# Reading a minibinder interface on DsrE

The target is the sulfur reduction protein DsrE: MAKILVMLITGKENINTQMVSFNFAVNLVRNANATVEFLFLGRGVEAADKRHKNSPQFQEQIESLKNSGIPVKICKVSMAAEGMSQNDIFPDIEMVLGGVETNNRIGEGYSVITF

The starting design is a 76-residue minibinder: SFTKNQLKIALGTGLSVVRTKDLTPEQRQATIDLAIETMREAGGTKYDGLVRAFEAIKTNAELEAATEESLRILNQ

Predicted complex (target, then binder):
């Protein structure tokens, strides 16, 4: 049984890649019975911003992650770099230091897949 | 609670950001504020010298330089 950290670093310059990352993570849980966590990092944090015009679509995808039992996390440093605060992101996303989170998951046997 | 290693990781990420992105004054200030918060959480007043250096930052070049120097100090 695989342990996968799905990391989204692609910003709104490629919305298709962002959507693929969500579907990929859910599919791993539903169809491969993997243990999965999801991390927004770099410009990928833009996908968690509820102020975007396409935010209802992103909200639906992020709810699908949570409904599949996938912890959803976001890098604080990346948020600051994109001018985002806690009030700008969808609810129930844990704010973390992305490098610390990644190091801890790798130490626990997670493989990292980046979109 | 943050450790020295966690502070180093946070600063390393911040260094990568400032090297690859032309931050607006608002994004720069948010990055500065987070760095100071992390220094305080990691050591209370232990890192006040680094905090003062970050409080003086006015440009992206100064942010990069202060972050590099902080990492050098923390790695000693």
């Amino acid at each position: 049984m695989a342990k996968i950290l799905v990391m989204l670093i692609t910003g709104k310059e490629n919305i298709n890649t962002q959507m693929v990352s969500f579907n990929f993570a859910v599919n791993l849980v539903r169809n491969a019975n993997a243990t999965v966590e999801f991390l927004f990092l770099g410009r990928g944090v833009e996908a968690a911003d509820k102020r975007h015009k396409n935010s209802p679509q992103f909200q639906e995808q992020i709810e699908s992650l949570k409904n599949s039992g996938i912890p959803v996390k976001i890098c604080k440093v990346s948020m600051a770099a994109e001018g985002m605060s806690q009030n700008d992101i969808f609810p129930d996303i844990e704010m973390v230091l992305g490098g610390v989170e990644t190091n801890n998951r790798i130490g626990e046997g997670y493989s990292v897949i980046t979109f | 609670s943050f450790t020295k290693n966690q502070l180093k990781i946070a600063l390393g990420t911040g260094l990568s950001v400032v090297r690859t992105k032309d931050l607006t004054p608002e994004q720069r200030q948010a990055t500065i504020d987070l760095a100071i918060e992390t220094m305080r959480e990691a050591g209370g007043t232990k890192y006040d010298g680094l905090v003062r250096a970050f409080e003086a930052i006015k440009t992206n070049a100064e942010l990069e330089a202060a972050t590099e120097e902080s990492l050098r100090i923390l790695n000693q």

The site centers on two helical stretches of DsrE. One carries K76, V77, A80, A81 and E82, and the other G99 and V100, just after the loop residue L97. The binder covers this largely nonpolar surface with its first two helices and nearby loops, and its K21 forms a salt bridge with target E82.

All structures and outcomes here are computed, with no experimental confirmation. Each mutant makes one binder substitution in the current lead, the best design so far, and is compared with it.

## The helices over target V77

Binder T13, in helix 1, rests against target V77. Does T to E at position 13 give DsrE a stronger partner than the starting design?

Prediction: Yes, a far stronger one, which becomes the current lead. E13 keeps the V77 contact and adds a hydrogen bond to the backbone of target G99. The longer side chain probably brings its carboxylate to a backbone amide that threonine cannot reach.

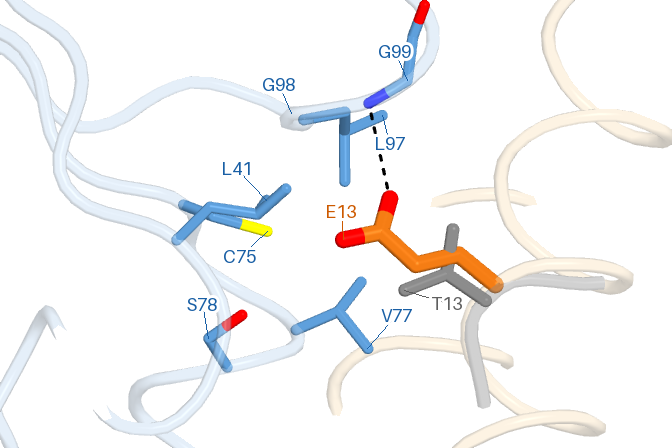
T to E at position 13 near target V77 and G99, with the old side chain gray, the new one orange and target residues blue. These views use one predicted model apiece and draw its polar contacts as dashes; the text follows the consensus of the predictions, so the two can differ.

In helix 2, binder L34 lies against target K76 and V77. What does L to A at position 34 do to the strength of the complex?

Prediction: It weakens it greatly. No reliable binding pose emerges, but alanine is plausibly too short to cover the surface that leucine buries.

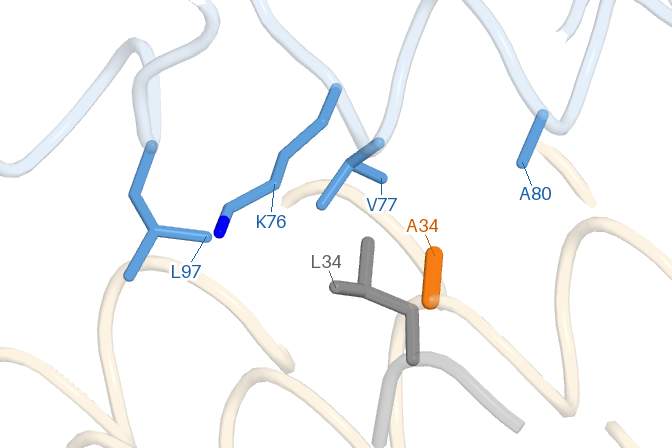
L to A at position 34, with target K76, V77, A80 and L97.

Binder E13 touches target V77 and bonds to the G99 backbone. If only improved binding counts, does E to W at position 13 qualify?

Prediction: It doesn't; binding falls sharply. The mutant's placement is uncertain. Tryptophan cannot accept a hydrogen bond as glutamate does, and its ring may be too bulky here.

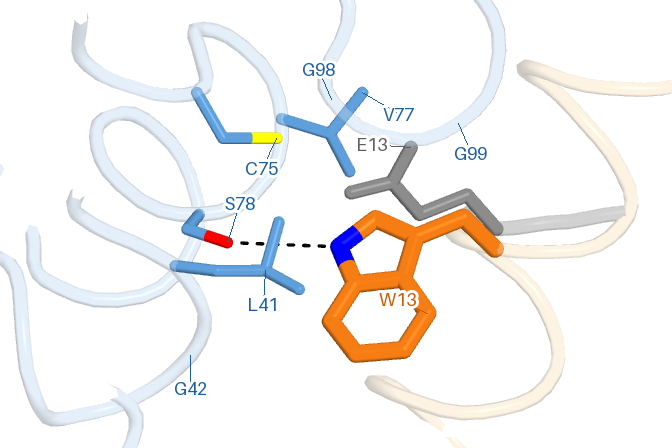
E to W at position 13, with target L41, V77, G98 and G99.

Would one expect L to Q at position 34, where leucine meets target K76 and V77, to bind less well than the current lead?

Prediction: Yes, weaker binding is expected. Q34 still reaches both residues, which may be why it costs less than alanine, but its polar amide probably suits this surface less well than leucine's hydrocarbon.

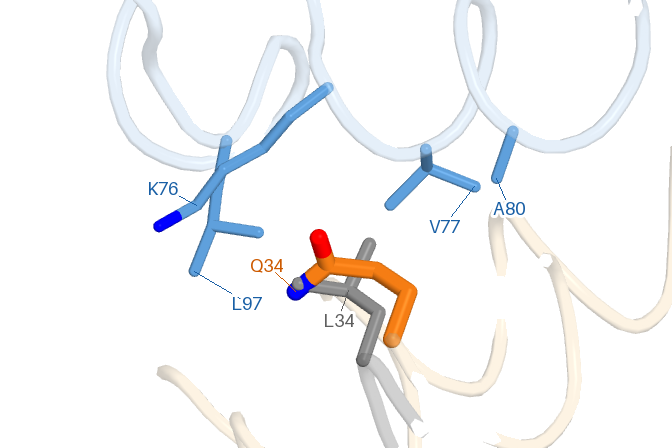
L to Q at position 34, with target K76, V77, A80 and L97.

Does L to R at position 34, replacing the same leucine beside target K76 and V77, make a stronger partner?

Prediction: No, a much weaker one, without a dependable pose. A long, positively charged side chain may be unwelcome beside a lysine and a valine. Taken together, these substitutions suggest a need for nonpolar bulk, and L34 stays.

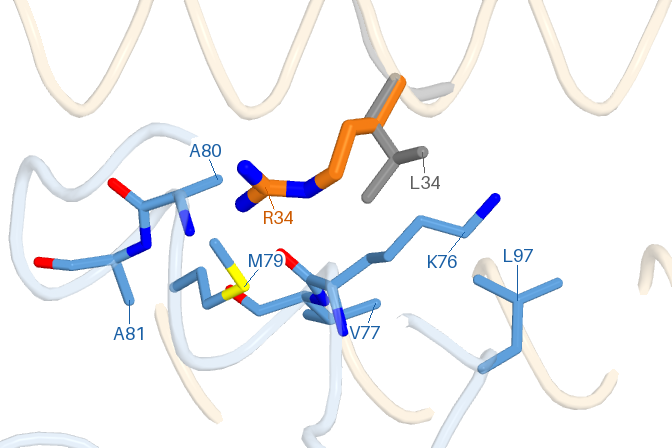
L to R at position 34, overlaid on the current lead's pose, with target K76, V77 and A80.

## From target V100 across to A80 and A81

Binder Q6, early in helix 1, contacts target V100. How does Q to D at position 6 affect the strength of the complex?

Prediction: It strengthens it, and D6 joins E13 in the current lead. Aspartate keeps the V100 contact, while binder I9 now meets target N103. The shorter side chain may let this end of the helix settle more comfortably.

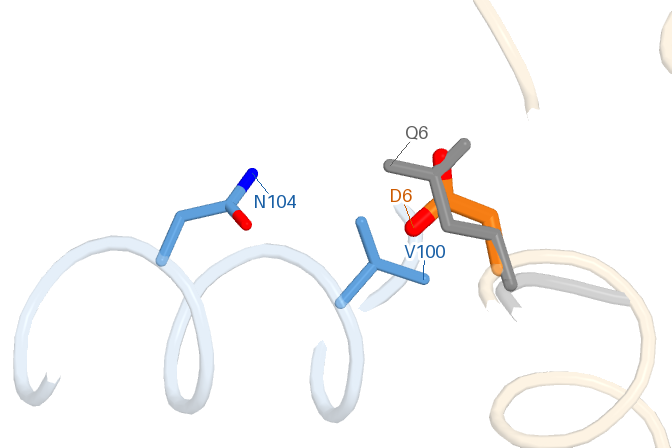
Q to D at position 6, with target V100 and N104.

Binder T31, in helix 2, only grazes target A80 and A81. Does T to H at position 31 qualify as an improvement?

Prediction: It doesn't; binding drops steeply. H31 presses against target V77, A80 and A81 and hydrogen bonds to the A81 backbone, but binder L23 loses its hold on A81. The ring seems to gain contacts at a neighbor's expense.

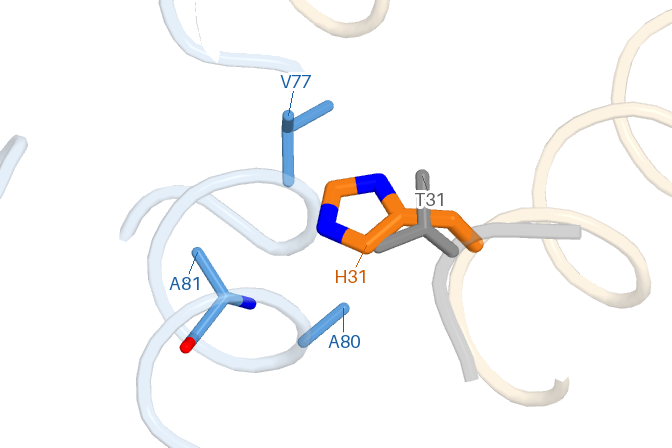
T to H at position 31, with target V77, A80 and A81.

Next door, binder A30 sits against target A80. Should we expect weaker binding from A to Y at position 30?

Prediction: Yes, binding is weaker. Y30 retains A80 and extends to target G83 and M84. The added contacts do not explain the loss, though a large ring may fit awkwardly where the helices come close.

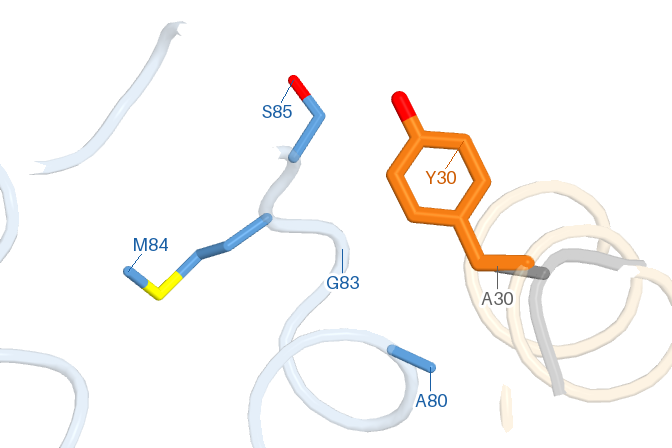
A to Y at position 30, with target A80, G83, M84 and S85.

## Helix 1 beside target L97 and N103

Binder A10 puts its methyl group against target L97. Does A to I at position 10 give DsrE a stronger partner?

Prediction: No, a far weaker one. I10 touches target L97 and V100, but binder I9 parts from V100 and binder L23 from target A81. Extra bulk in a tight spot probably shifts the binder.

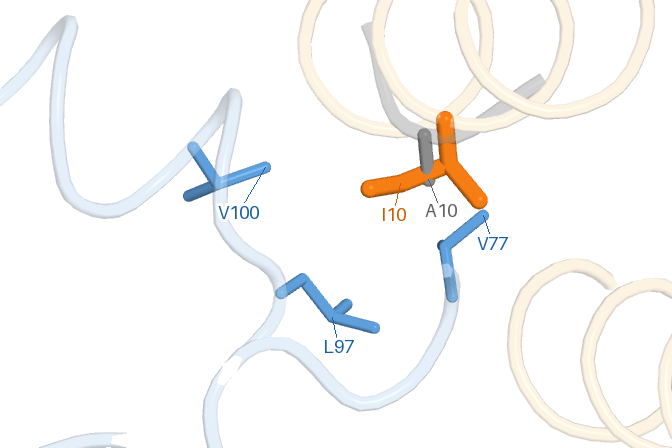
A to I at position 10, with target V77, L97 and V100.

Binder N5 has no consistent contact with DsrE. What does N to K at position 5 do to the strength of the complex?

Prediction: Nothing notable, so the current lead keeps N5. K5 brushes target N103, while binder I9 loses touch with that residue. This position appears peripheral.

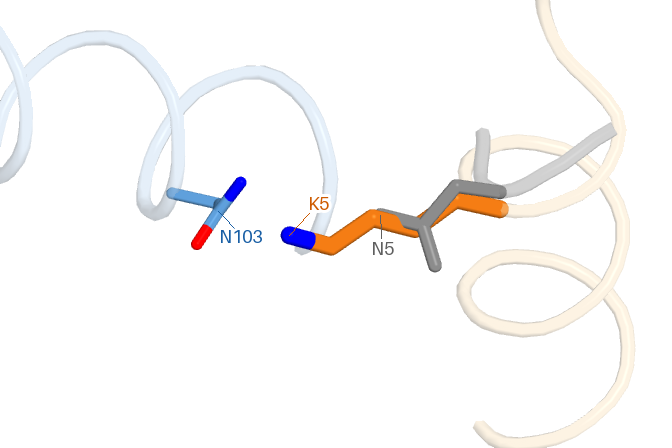
N to K at position 5, with target N103.

## The loop and helix 2 around target A81

Binder L23, in the loop between the helices, leans on target A81. Does L to A at position 23 earn a place by improving binding?

Prediction: It doesn't; binding falls a long way. A23 makes no lasting contact with DsrE, suggesting that the loop needs leucine's reach to cover A81.

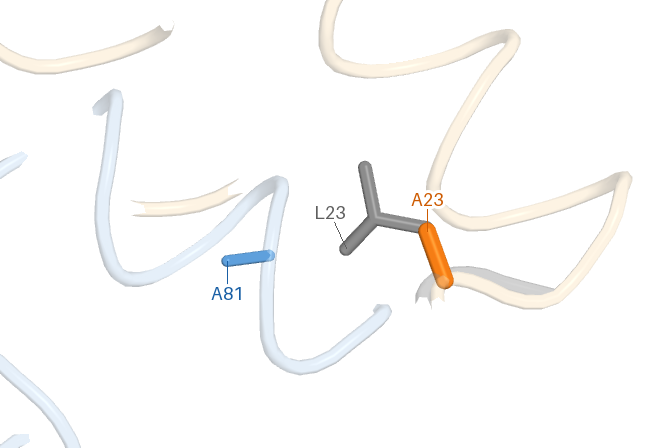
L to A at position 23, with target A81.

Would A to F at position 30, replacing the alanine against target A80, be expected to bind less well than the current lead?

Prediction: Yes, much less well. Like tyrosine, F30 contacts target A80, G83 and M84. Both rings lose to alanine, pointing to a size limit, although the contacts do not show why phenylalanine fares worse.

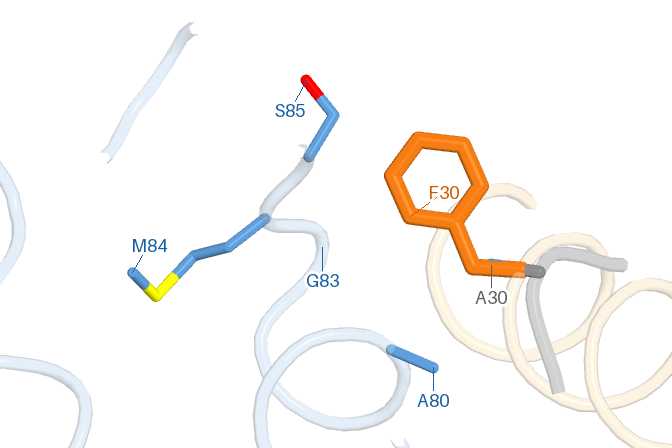
A to F at position 30, with target A80, G83, M84 and S85.

## The middle of helix 1

Binder E13 spans target V77 and the G99 backbone. Does E to A at position 13 produce a stronger partner?

Prediction: No, a much weaker one. A13 still touches V77, but the hydrogen bond disappears, as does binder L23's contact with target A81. Glutamate's advantage over threonine, tryptophan and alanine likely comes from that backbone bond.

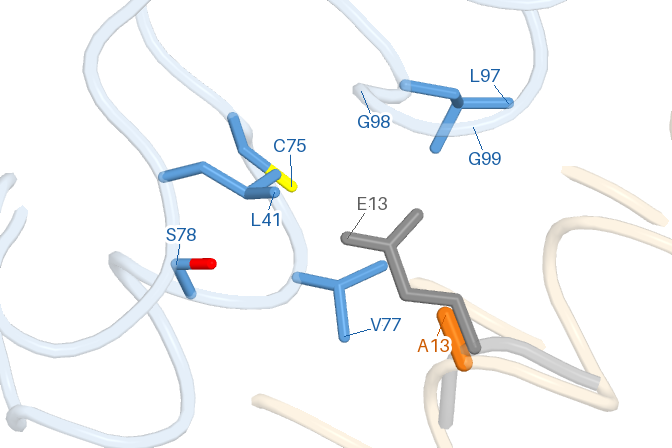
E to A at position 13, with target V77, G98 and G99.

A turn away, binder A10 faces target L97. What does A to V at position 10 do to the complex?

Prediction: It weakens it severely. V10 keeps the L97 contact, so the contacts offer no explanation. Valine and isoleucine both branch near the backbone, which may crowd this spot and generally suits a helix less well than alanine.

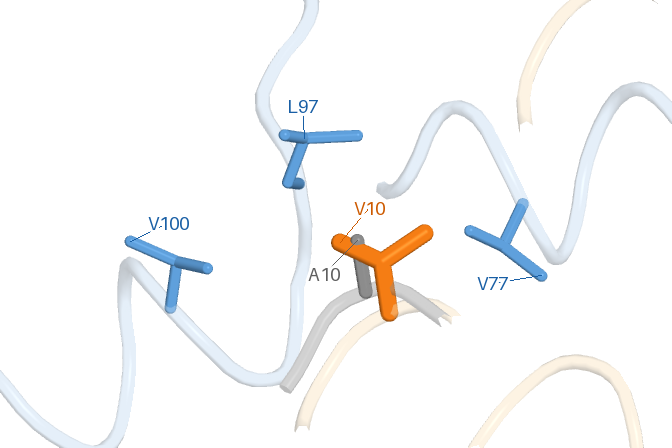
A to V at position 10, with target V77, L97 and V100.

## Along helix 2

Binder Q27 lies against target A81 and E82 and hydrogen bonds to the A81 backbone. With room only for better binders, does Q to I at position 27 qualify?

Prediction: It doesn't; binding declines sharply. I27 touches target A81 and G83, but its side chain cannot hydrogen bond. Binder L23, A30 and L34 also lose contact with target A81, A80 and L97, respectively, so glutamine may position this whole region.

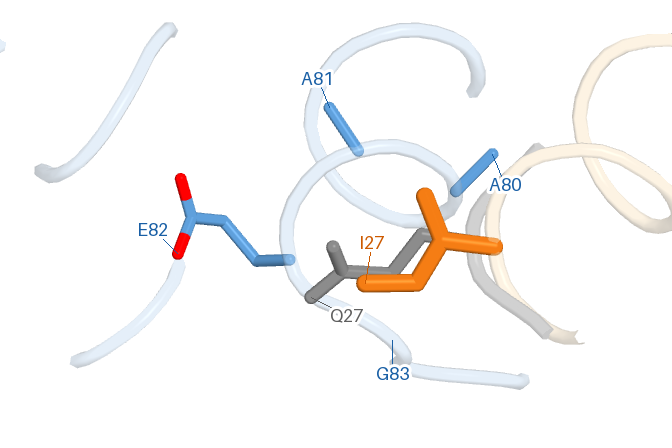
Q to I at position 27, with target A80, A81, E82 and G83.

Binder E37 makes only glancing contact with target K76. Would one anticipate weaker binding from E to Y at position 37?

Prediction: Yes, weaker binding is anticipated. Y37 skims K76 just as lightly. The cost may come from losing a charge attraction, which needs no close packing.

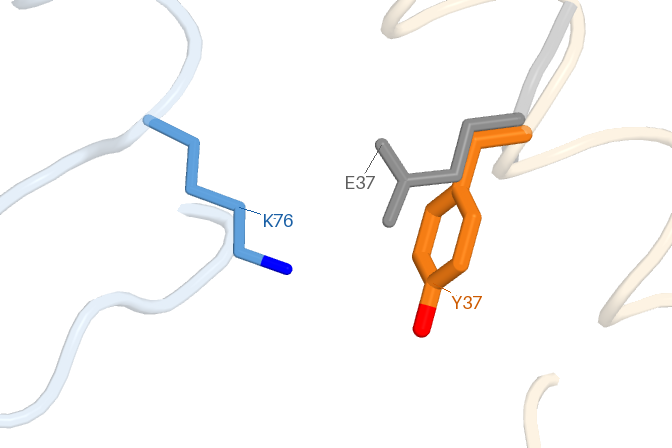
E to Y at position 37, with target K76.

## Around target V100 and L97

Binder D6 rests on target V100. Does D to E at position 6 give DsrE a stronger partner?

Prediction: No, a weaker one. E6 keeps V100 and binder E13 gains target G98, but binder I9 loses target N103. Since glutamate and glutamine both trail aspartate, short length seems to matter beyond charge alone.

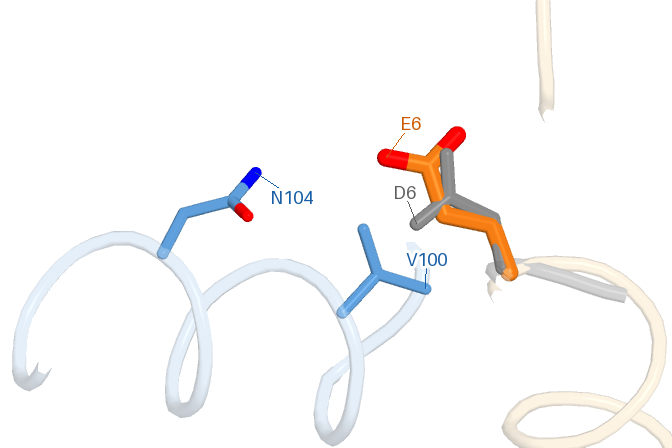
D to E at position 6, with target V100 and N104.

Binder F2, in the loop before helix 1, touches target L97. What does F to L at position 2 do to the strength of the complex?

Prediction: It strengthens it, and L2 is carried into the current lead. The contact is still with L97, leaving the cause unclear. A smaller, aliphatic side chain may simply nest better against the target's leucine.

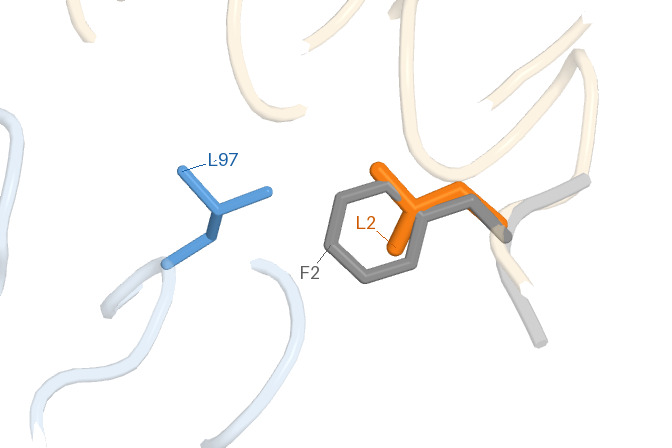
F to L at position 2, with target L97.

Binder T38, in helix 2, scarcely reaches target L97. Does T to H at position 38 qualify as a gain in binding?

Prediction: It doesn't; binding drops heavily. H38 makes fuller contact with L97, but binder L34 loses that residue and binder I9 loses target N103. As at position 31, histidine may displace more useful packing.

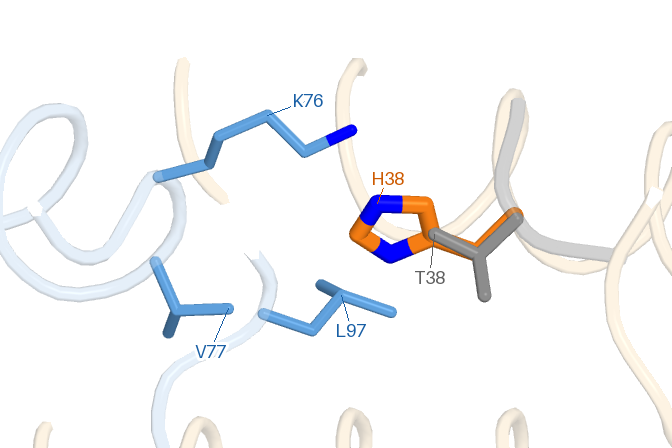
T to H at position 38, with target K76, V77 and L97.

## The whole interface

The best design combines T to E at position 13, Q to D at position 6 and F to L at position 2. Its interface is modelled with confidence, and it is predicted to bind far better than the start.

Its sequence is: SLTKNDLKIALGEGLSVVRTKDLTPEQRQATIDLAIETMREAGGTKYDGLVRAFEAIKTNAELEAATEESLRILNQ

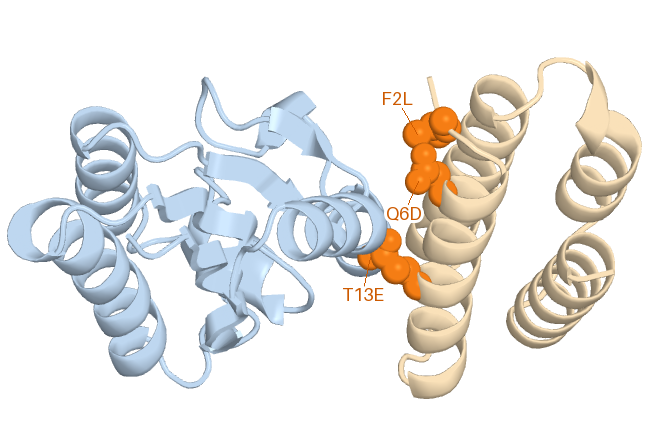
The final complex, with DsrE pale blue, the binder pale orange and the changed side chains L2, D6 and E13 as orange spheres.

The predictions favor a binder that anchors polar side chains on DsrE's backbone: glutamate at position 13 for target G99, and glutamine at 27 for target A81. Around them, leucines at binder positions 2, 23 and 34 cover target L97, A81 and V77. A short aspartate is preferred at 6, and glutamate over tyrosine at 37. Binder I9, V17 and K21 also contact the target, but their importance is untested.

The predictions also favor keeping alanine at binder positions 10 and 30 and threonine at 31 and 38. They argue against shortening the leucines at 23 and 34, putting a polar or charged group at 34, giving up either backbone hydrogen bond, or adding bulk where space looks tight, even when that bulk brings new contacts.